# Reading a nanobody interface on activating signal cointegrator

The target is activating signal cointegrator, possibly a single domain of it, and the binder is a 121-residue nanobody. Nothing here has been assayed: the structures and all effects on binding are model predictions.

Target sequence: MTSERRPEVHDLKSDPIPFEDAWSGSKKAEVRVNDRNFQVRDWLFVREFREGRVQDREFMARITHIQSGYGLPENLVVLSFQIHEWYVEGQCVTDEQAPVADAYALDIGP

Starting nanobody: QVQLQESGGGLEQPGGSLRLSCATSGVTARINAMGWYRQAPGKQRELVATFYDSGSTEYADFVEGRFTISRDNAKNTVYLQMNGLRPEDTAVYYCHARLLSYDGDLLWQYWGQGTQVTVSS

Modelled complex:
């Protein structure tokens, strides 16, 4: 049996507030039930999800560290991640454009 | 060079059917996901359906069981069977593919140029 494991992609949906926190760089870790065999070097493909609908923002992140133990329930892990690409309406944007919410959401103010 | 070519769009009546096809060429990596997005005039591009390399599928809620995504592995082609068409399904439909390098160290996406679907009222 060929058992070499290569990185996999995990599709995740995120509510708007934690999505924005990750998008902006404030949130760098994700708590998940380890039901997908997460491994370091796997990819997270995260879509913003609101009221049953995938929104127009997505990002690709690399899992850099996985923590278990330390009093965590046995089925939970903490996934540390680093975002590599940000997308708006399927188009890759740069880090300088990562806070697109400020440019698009003028009604929320700075 | 990877290319995605859509076909099968056109004009149809409400309640009618269309089958979209998306053929890939130039692929030298694992196709991790293939699917369809659509964009109507004045609206944001939205997910319609995705076929994952695991064999699982995902549909947007608005599909309501009317569309079926499928894949022909021998031809690296994905299809969207669209039944029960409605005027609100009028849009440009884009094929999407997500590729993962064999070693897993590169992940990237490709888009087709789109095919117009028009459902007359």
């Amino acid at each position: 049996m060929t058992s070499e494991r290569r990185p996999e992609v995990h599709d995740l949906k995120s509510d708007p507030i934690p999505f924005e926190d990750a998008w902006s760089g404030s949130k760098k870790a994700e708590v998940r039930v380890n039901d997908r065999n997460f491994q370091v070097r796997d990819w997270l493909f995260v879509r913003e999800f609101r009221e049953g609908r995938v929104q127009d923002r997505e990002f690709m992140a690399r899992i850099t560290h996985i923590q278990s133990g330390y009093g965590l329930p046995e089925n939970l892990v903490v996934l540390s991640f680093q975002i590599h690409e940000w997308y708006v309406e399927g188009q890759c944007v740069t880090d300088e454009q990562a806070p697109v919410a400020d440019a698009y959401a003028l009604d929320i103010g700075p | 060079q990877v290319q995605l070519q859509e076909s099968g769009g056109g004009l149809e009546q409400p309640g009618g059917s269309l089958r979209l096809s998306c053929a890939t060429s130039g692929v030298t990596a694992r196709i991790n996901a293939m699917g369809w997005y659509r964009q109507a005039p004045g609206k944001q591009r939205e997910l319609v359906a995705t076929f994952y390399d695991s064999g699982s599928t995902e549909y947007a809620d608005f599909v309501e069981g009317r569309f079926t995504i499928s894949r022909d592995n021998a031809k690296n082609t994905v299809y969207l069977q669209m039944n029960g068409l409605r005027p609100e399904d009028t849009a440009v439909y884009y094929c999407h593919a997500r590729l993962l390098s064999y070693d897993g160290d590169l992940l990237w996406q490709y888009w087709g140029q789109g095919t117009q679907v028009t459902v007359s009222s």

Numbering runs sequentially along each chain, without an antibody scheme.

The starting design lays CDR3 across the target's strands. Its R98, L100, L107 and Q109 cover a hydrophobic patch formed by target V9, W43, F45, M60 and Y87. Around this patch, salt bridges join binder R30 to target E8, binder E46 to target R53, binder E58 to target K13 and R47, and binder D105 to target R41 and R62.

Each variant is built from and compared with the parent, meaning the best design so far.

## 1. D105E and L107V

In CDR3, D105 pairs with target R41 and R62, while L107 rests on target V9, W43 and M60. If tested, this variant should come out about level with the parent, which stays.

The longer E105 keeps both salt bridges. The smaller V107 loses target V9 but holds W43 and M60, which apparently suffices.

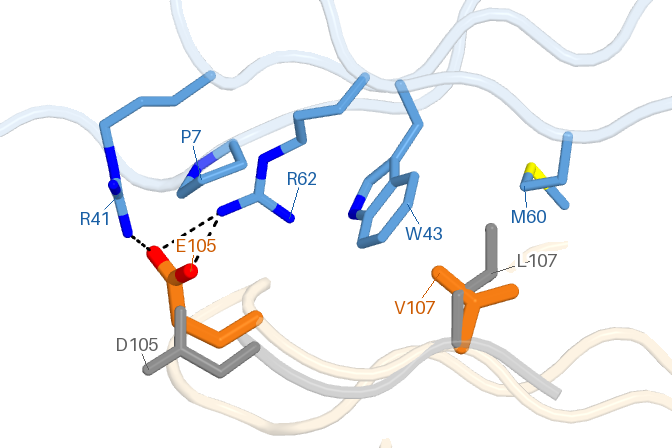
D105E and L107V near target R41, W43, M60 and R62, with old side chains gray, new ones orange and target residues blue. These views use one predicted model apiece and draw its polar contacts as dashes; some don't hold up in repeat predictions, and the text doesn't count them.

## 2. L100I and L107V

Both CDR3 leucines touch target V9, and L107 also reaches W43 and M60. Predicted affinity is roughly maintained, and the parent is unchanged.

I100 only grazes the target, and V107 again gives up V9. Framework L47 gains packing against target V54, perhaps offsetting these losses.

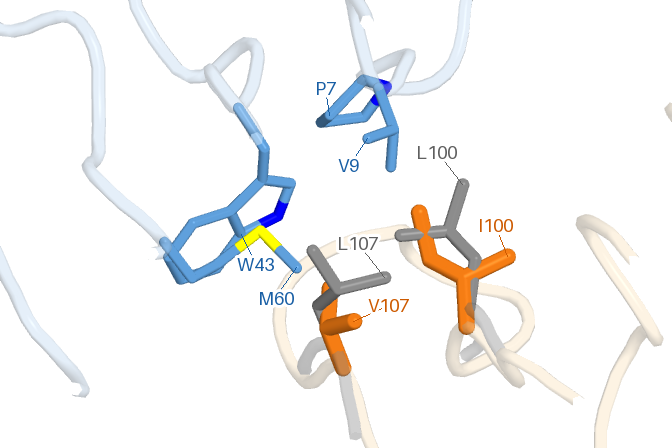
L100I and L107V beside target P7, V9, W43 and M60.

## 3. E58R and L100S

Binder E58, in CDR2, pairs with target K13 and R47, and binder L100 covers target V9. The variant is probably a far worse binder and is set aside.

No reliable pose emerges, so any explanation rests on the parent's structure. Arginine would bring positive charge toward a positive patch, while serine would remove hydrophobic cover.

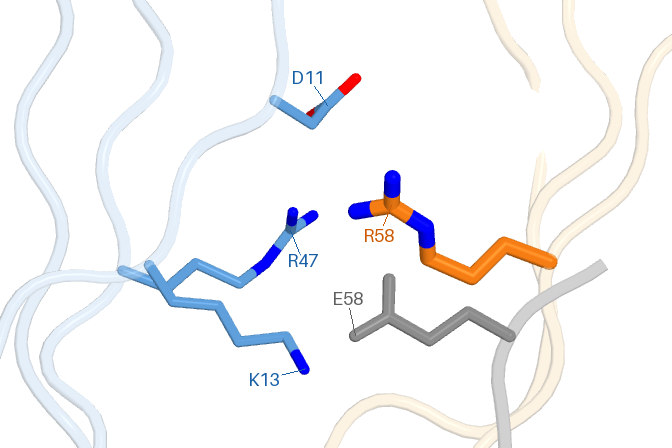
E58R with target D11, K13 and R47.

## 4. R98M and L100W

R98, in CDR3, lies against target V9 and F45 and forms a salt bridge with D11, close to the like-charged R47. Binder L100 shares target V9. With these replacements introduced, predicted affinity falls sharply.

The model cannot place this variant with confidence. Methionine cannot form the salt bridge and tryptophan may crowd its site, so either could be responsible.

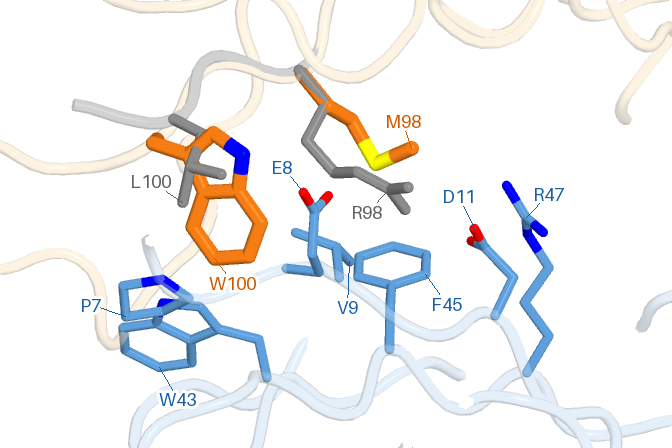
R98M and L100W laid onto the parent's pose, near target V9, D11, F45 and R47.

## 5. N32Y and G104F

N32, in CDR1, touches target V9. The backbone of G104, in CDR3, hydrogen-bonds to target W43 and R62. In summary, the prediction is a large setback.

The pose is uncertain. Glycine permits backbone angles that other residues resist, so phenylalanine may distort the loop, though the effect of Y32 cannot be separated out.

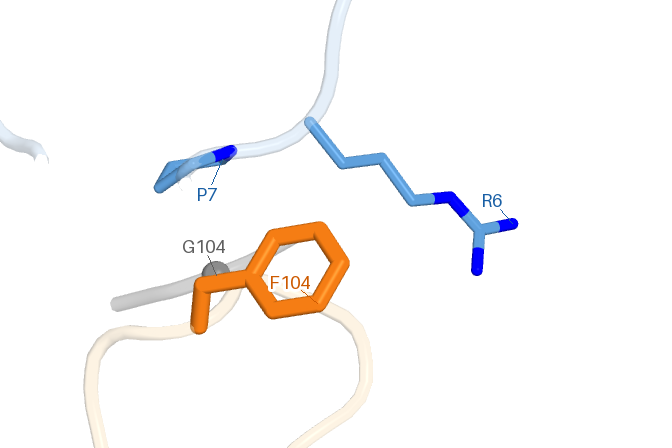
G104F beside target R6 and P7.

## 6. D105E and L107Y

Binder D105 pairs with target R41 and R62, and binder L107 covers target V9, W43 and M60. As a result of these replacements, affinity is predicted to be gained, and this variant becomes the parent.

E105 preserves the salt bridges. Y107 leaves V9 but packs against target W43, M60 and E85, and hydrogen-bonds to E85. Variant 1 also carries E105 and is neutral, so the difference points to tyrosine. Its ring and hydroxyl plausibly suit a hydrophobic patch with an acidic edge.

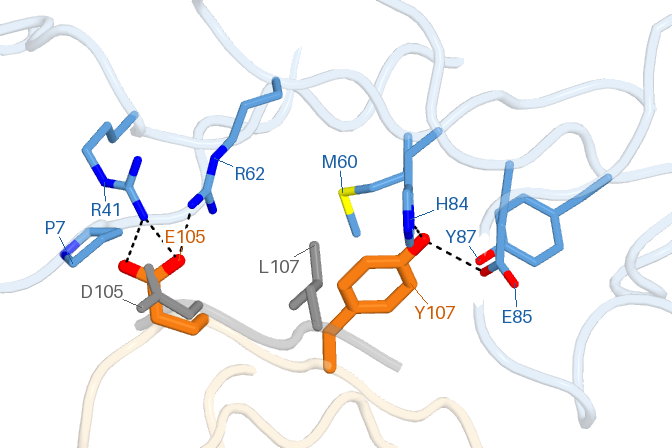
D105E and L107Y among target R41, M60, R62, E85 and Y87.

## 7. G104I and Q109W

In the new parent, the G104 backbone bonds to target W43, while Q109, also in CDR3, touches target F45 and hydrogen-bonds to Y87. If tested, this variant should finish far behind the parent.

There is no trustworthy pose. Branched isoleucine may strain the loop, and tryptophan may be too bulky to reproduce glutamine's hydrogen bond.

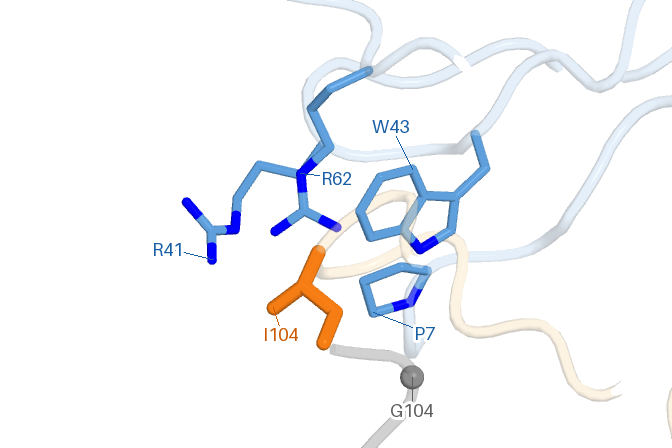
G104I laid onto the parent's pose, near target P7, R41, W43 and R62.

## 8. Y52Q, E58L and R98S

In CDR2, Y52 rests against target D11 and E58 pairs with target K13. Binder R98 touches target V9 and pairs with D11. Relative to the parent, computed affinity decreases greatly.

The model finds no convincing placement. Removing an aromatic ring and both charged partners together may leave this edge of the interface too little support.

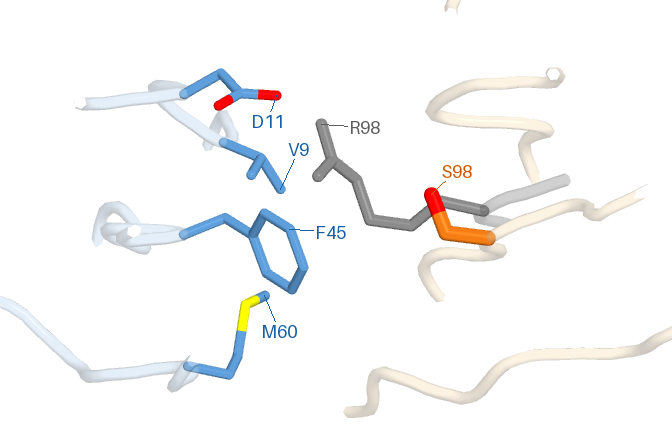
R98S with target V9, D11, F45 and M60.

## 9. R98N, L100I and D103Y

All these replacements lie in CDR3. R98 pairs with target D11, R98 and L100 touch target V9, and D103 only brushes target R6 and P7. This is probably a much poorer binder.

Again the pose is unresolved. I100 is tolerated in variant 2, which shifts suspicion toward the lost arginine or the added tyrosine.

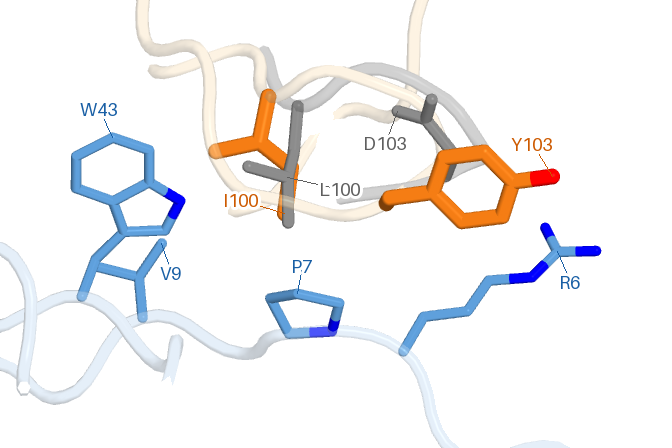
L100I and D103Y laid onto the parent's pose, near target R6, P7, V9 and W43.

## 10. G104Y and Y107F

The binder's G104 backbone bonds to target W43, and its Y107 contacts target W43, M60 and E85. With this pair introduced, modelled affinity drops steeply.

Y104 keeps the backbone bond and adds packing against target R6 and P7. F107, lacking the hydroxyl, leaves target W43 and E85 and sits on F45, M60 and Y87. Loop strain or the displaced ring may outweigh the added contacts.

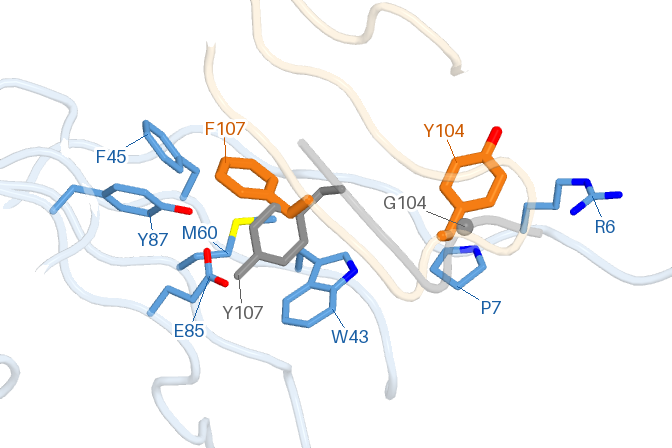
G104Y and Y107F with target R6, P7, W43, F45, M60, E85 and Y87.

## 11. Y52F and G104I

Binder Y52 lies against target D11, and the G104 backbone bonds to target W43. The computed verdict is a major setback.

No dependable pose is found. Y52F removes only a hydroxyl, whereas G104I recurs from variant 7, making it the likelier culprit.

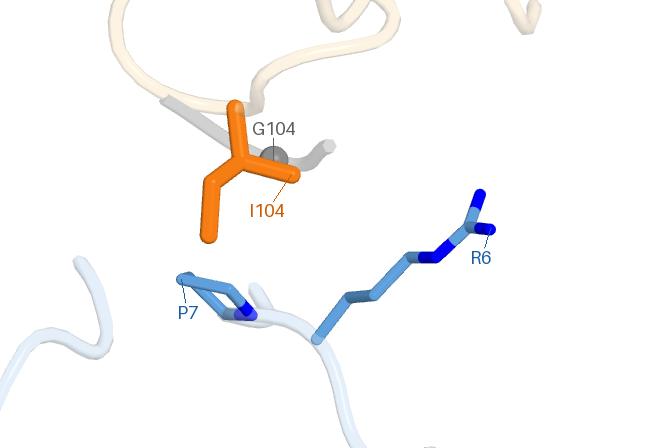
G104I laid onto the parent's pose, beside target R6 and P7.

## 12. Y52W and E58L

These CDR2 positions face charged residues, with Y52 on target D11 and binder E58 paired with target K13. As a result of the replacements, much affinity is predicted to be lost.

W52 both packs against and hydrogen-bonds to D11, while L58 scarcely reaches target K13 and R47. One reading is that leucine surrenders the salt bridge without finding hydrophobic packing in return.

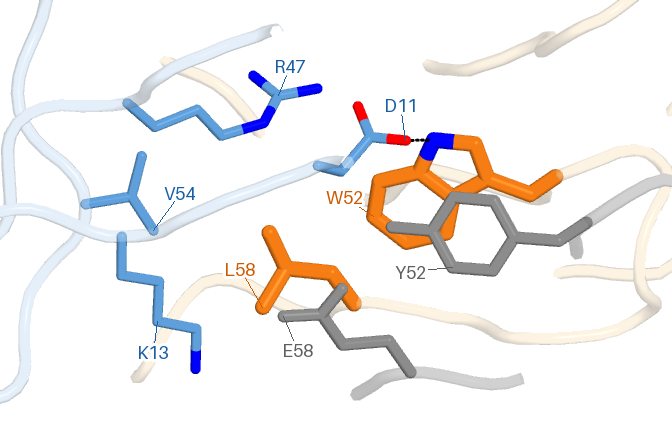
Y52W and E58L with target D11, K13, R47 and V54.

## 13. N32F and E58I

In this parent, N32 only skims target V9, and binder E58 still pairs with target K13. If tested, the variant should come out ahead, so it becomes the parent.

The pose shifts. F32 covers target V9, F45 and M60, and I58 settles on target F49 and V54. Framework Y37 and L47 engage target E89, while binder Q44 and E46 release target D56 and R53.

Unlike L58 in variant 12, I58 finds a hydrophobic surface, possibly because the whole binder moves. Neither replacement can take the credit alone.

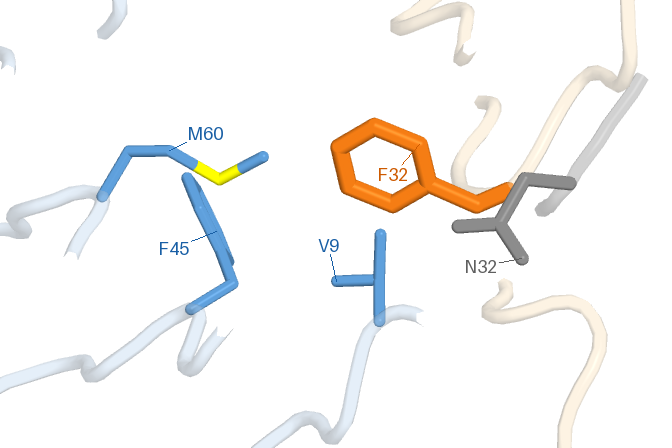
N32F against target V9, F45 and M60.

## 14. G104S and Y107V

Binder G104 retains its backbone bond to target W43. Y107 packs against target W43, M60 and E85, now without the hydrogen bond. Predicted affinity decreases relative to the parent, which is kept.

S104 preserves the backbone bond and touches target P7, but V107 cannot reach E85. The smaller footprint, the loss of glycine's flexibility, or both may explain the decline.

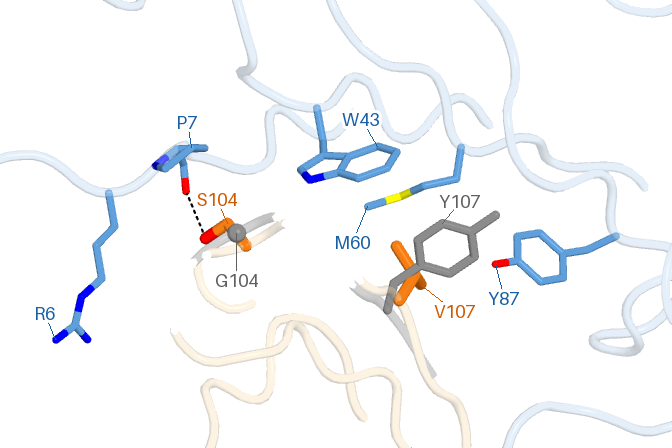
G104S and Y107V near target P7, W43, M60 and Y87.

## 15. Y59F, G104Y and Y110G

Y59 in CDR2 and Y110 in CDR3 make only glancing contact with target V54 and I108, respectively. The G104 backbone bonds to target W43. The variant is probably a far weaker binder.

Its placement is unreliable. Bulk at binder position 104 is again suspect, although removing the Y110 ring could also loosen CDR3.

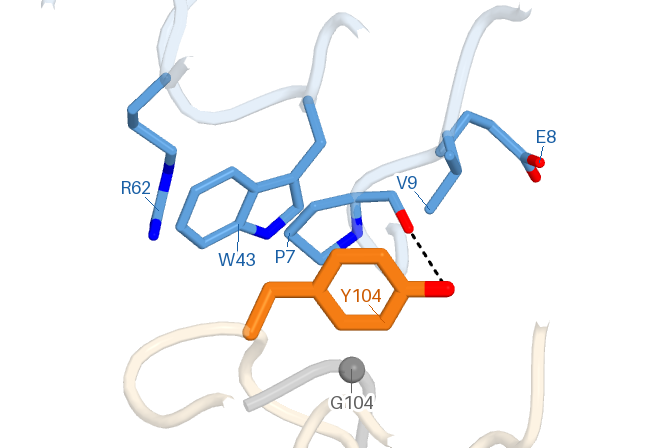
G104Y with target P7, E8, V9, W43 and R62.

## 16. A29G, A33L and L106S

A29 and A33 in CDR1 and L106 in CDR3 have no consistent contact with the target. With these replacements introduced, predicted affinity rises, and all are carried forward.

Only L33 reaches the target, packing against F45. Binder T50 gains contact with target R47 and binder R98 bonds to target Y87, while binder Y52 leaves F45 and binder S54 loses its bond to target D11. Leucine's cover of F45 is a plausible cause, but G29 and S106 could act through loop shape.

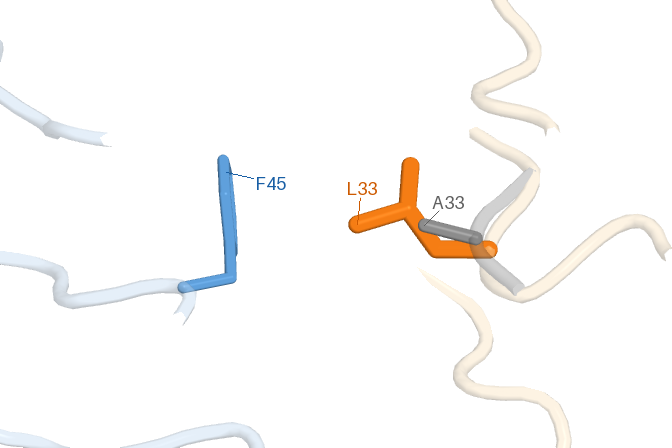
A33L beside target F45.

## 17. F32L and Y107L

Binder F32 spans target V9, F45 and M60, and binder Y107 spans target W43, M60 and E85. Overall, the model predicts a large setback, and the parent stands.

L32 reaches only V9, and binder L100 moves from target E8 and V9 to W43. L107 keeps the tyrosine's partners, though perhaps with less surface. Smaller side chains seem to cover this patch less well than the rings do.

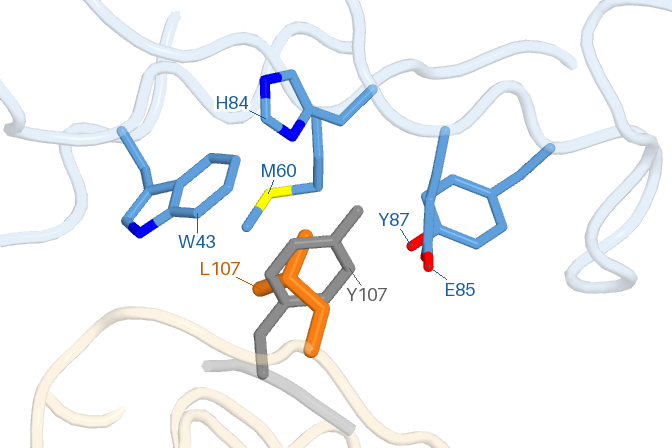
Y107L with target W43, M60, H84, E85 and Y87.

## The resulting design

The best design is variant 16, carrying A29G, N32F, A33L, E58I, D105E, L106S and L107Y. It is predicted to bind far better than the starting design, and its interface is modelled with confidence.

Final nanobody: QVQLQESGGGLEQPGGSLRLSCATSGVTGRIFLMGWYRQAPGKQRELVATFYDSGSTIYADFVEGRFTISRDNAKNTVYLQMNGLRPEDTAVYYCHARLLSYDGESYWQYWGQGTQVTVSS

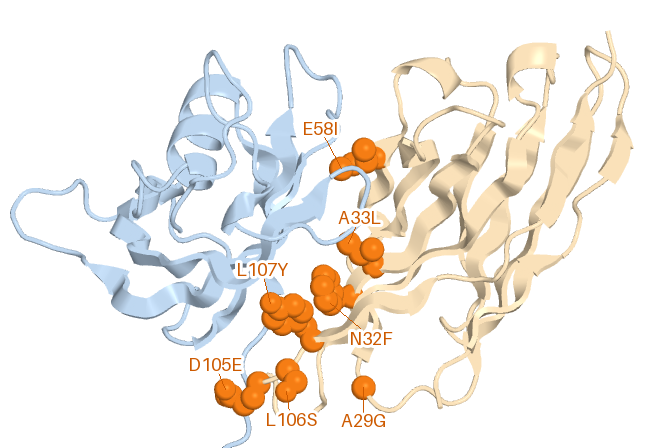
The final complex, with the target pale blue, the binder pale orange and side chains that differ from the start as orange spheres.

## What this target wants

The predictions favor broad hydrophobic cover of target V9, W43, F45 and M60. Binder F32 and Y107 supply aromatic rings, supported by aliphatic L33 and L100. In the shifted pose, binder I58 covers a second patch at target F49 and V54.

At the rim, they favor an acidic residue at binder position 105, facing target R41 and R62. They also favor keeping binder R98, which finally pairs with target E58 and hydrogen-bonds to target Y87 and G90.

Every variant replacing binder G104 or R98 is predicted to bind worse, although each carries other replacements too. The predictions therefore advise against changing those residues, shrinking the rings at binder positions 32 and 107, or giving up a salt bridge without gaining packing in exchange.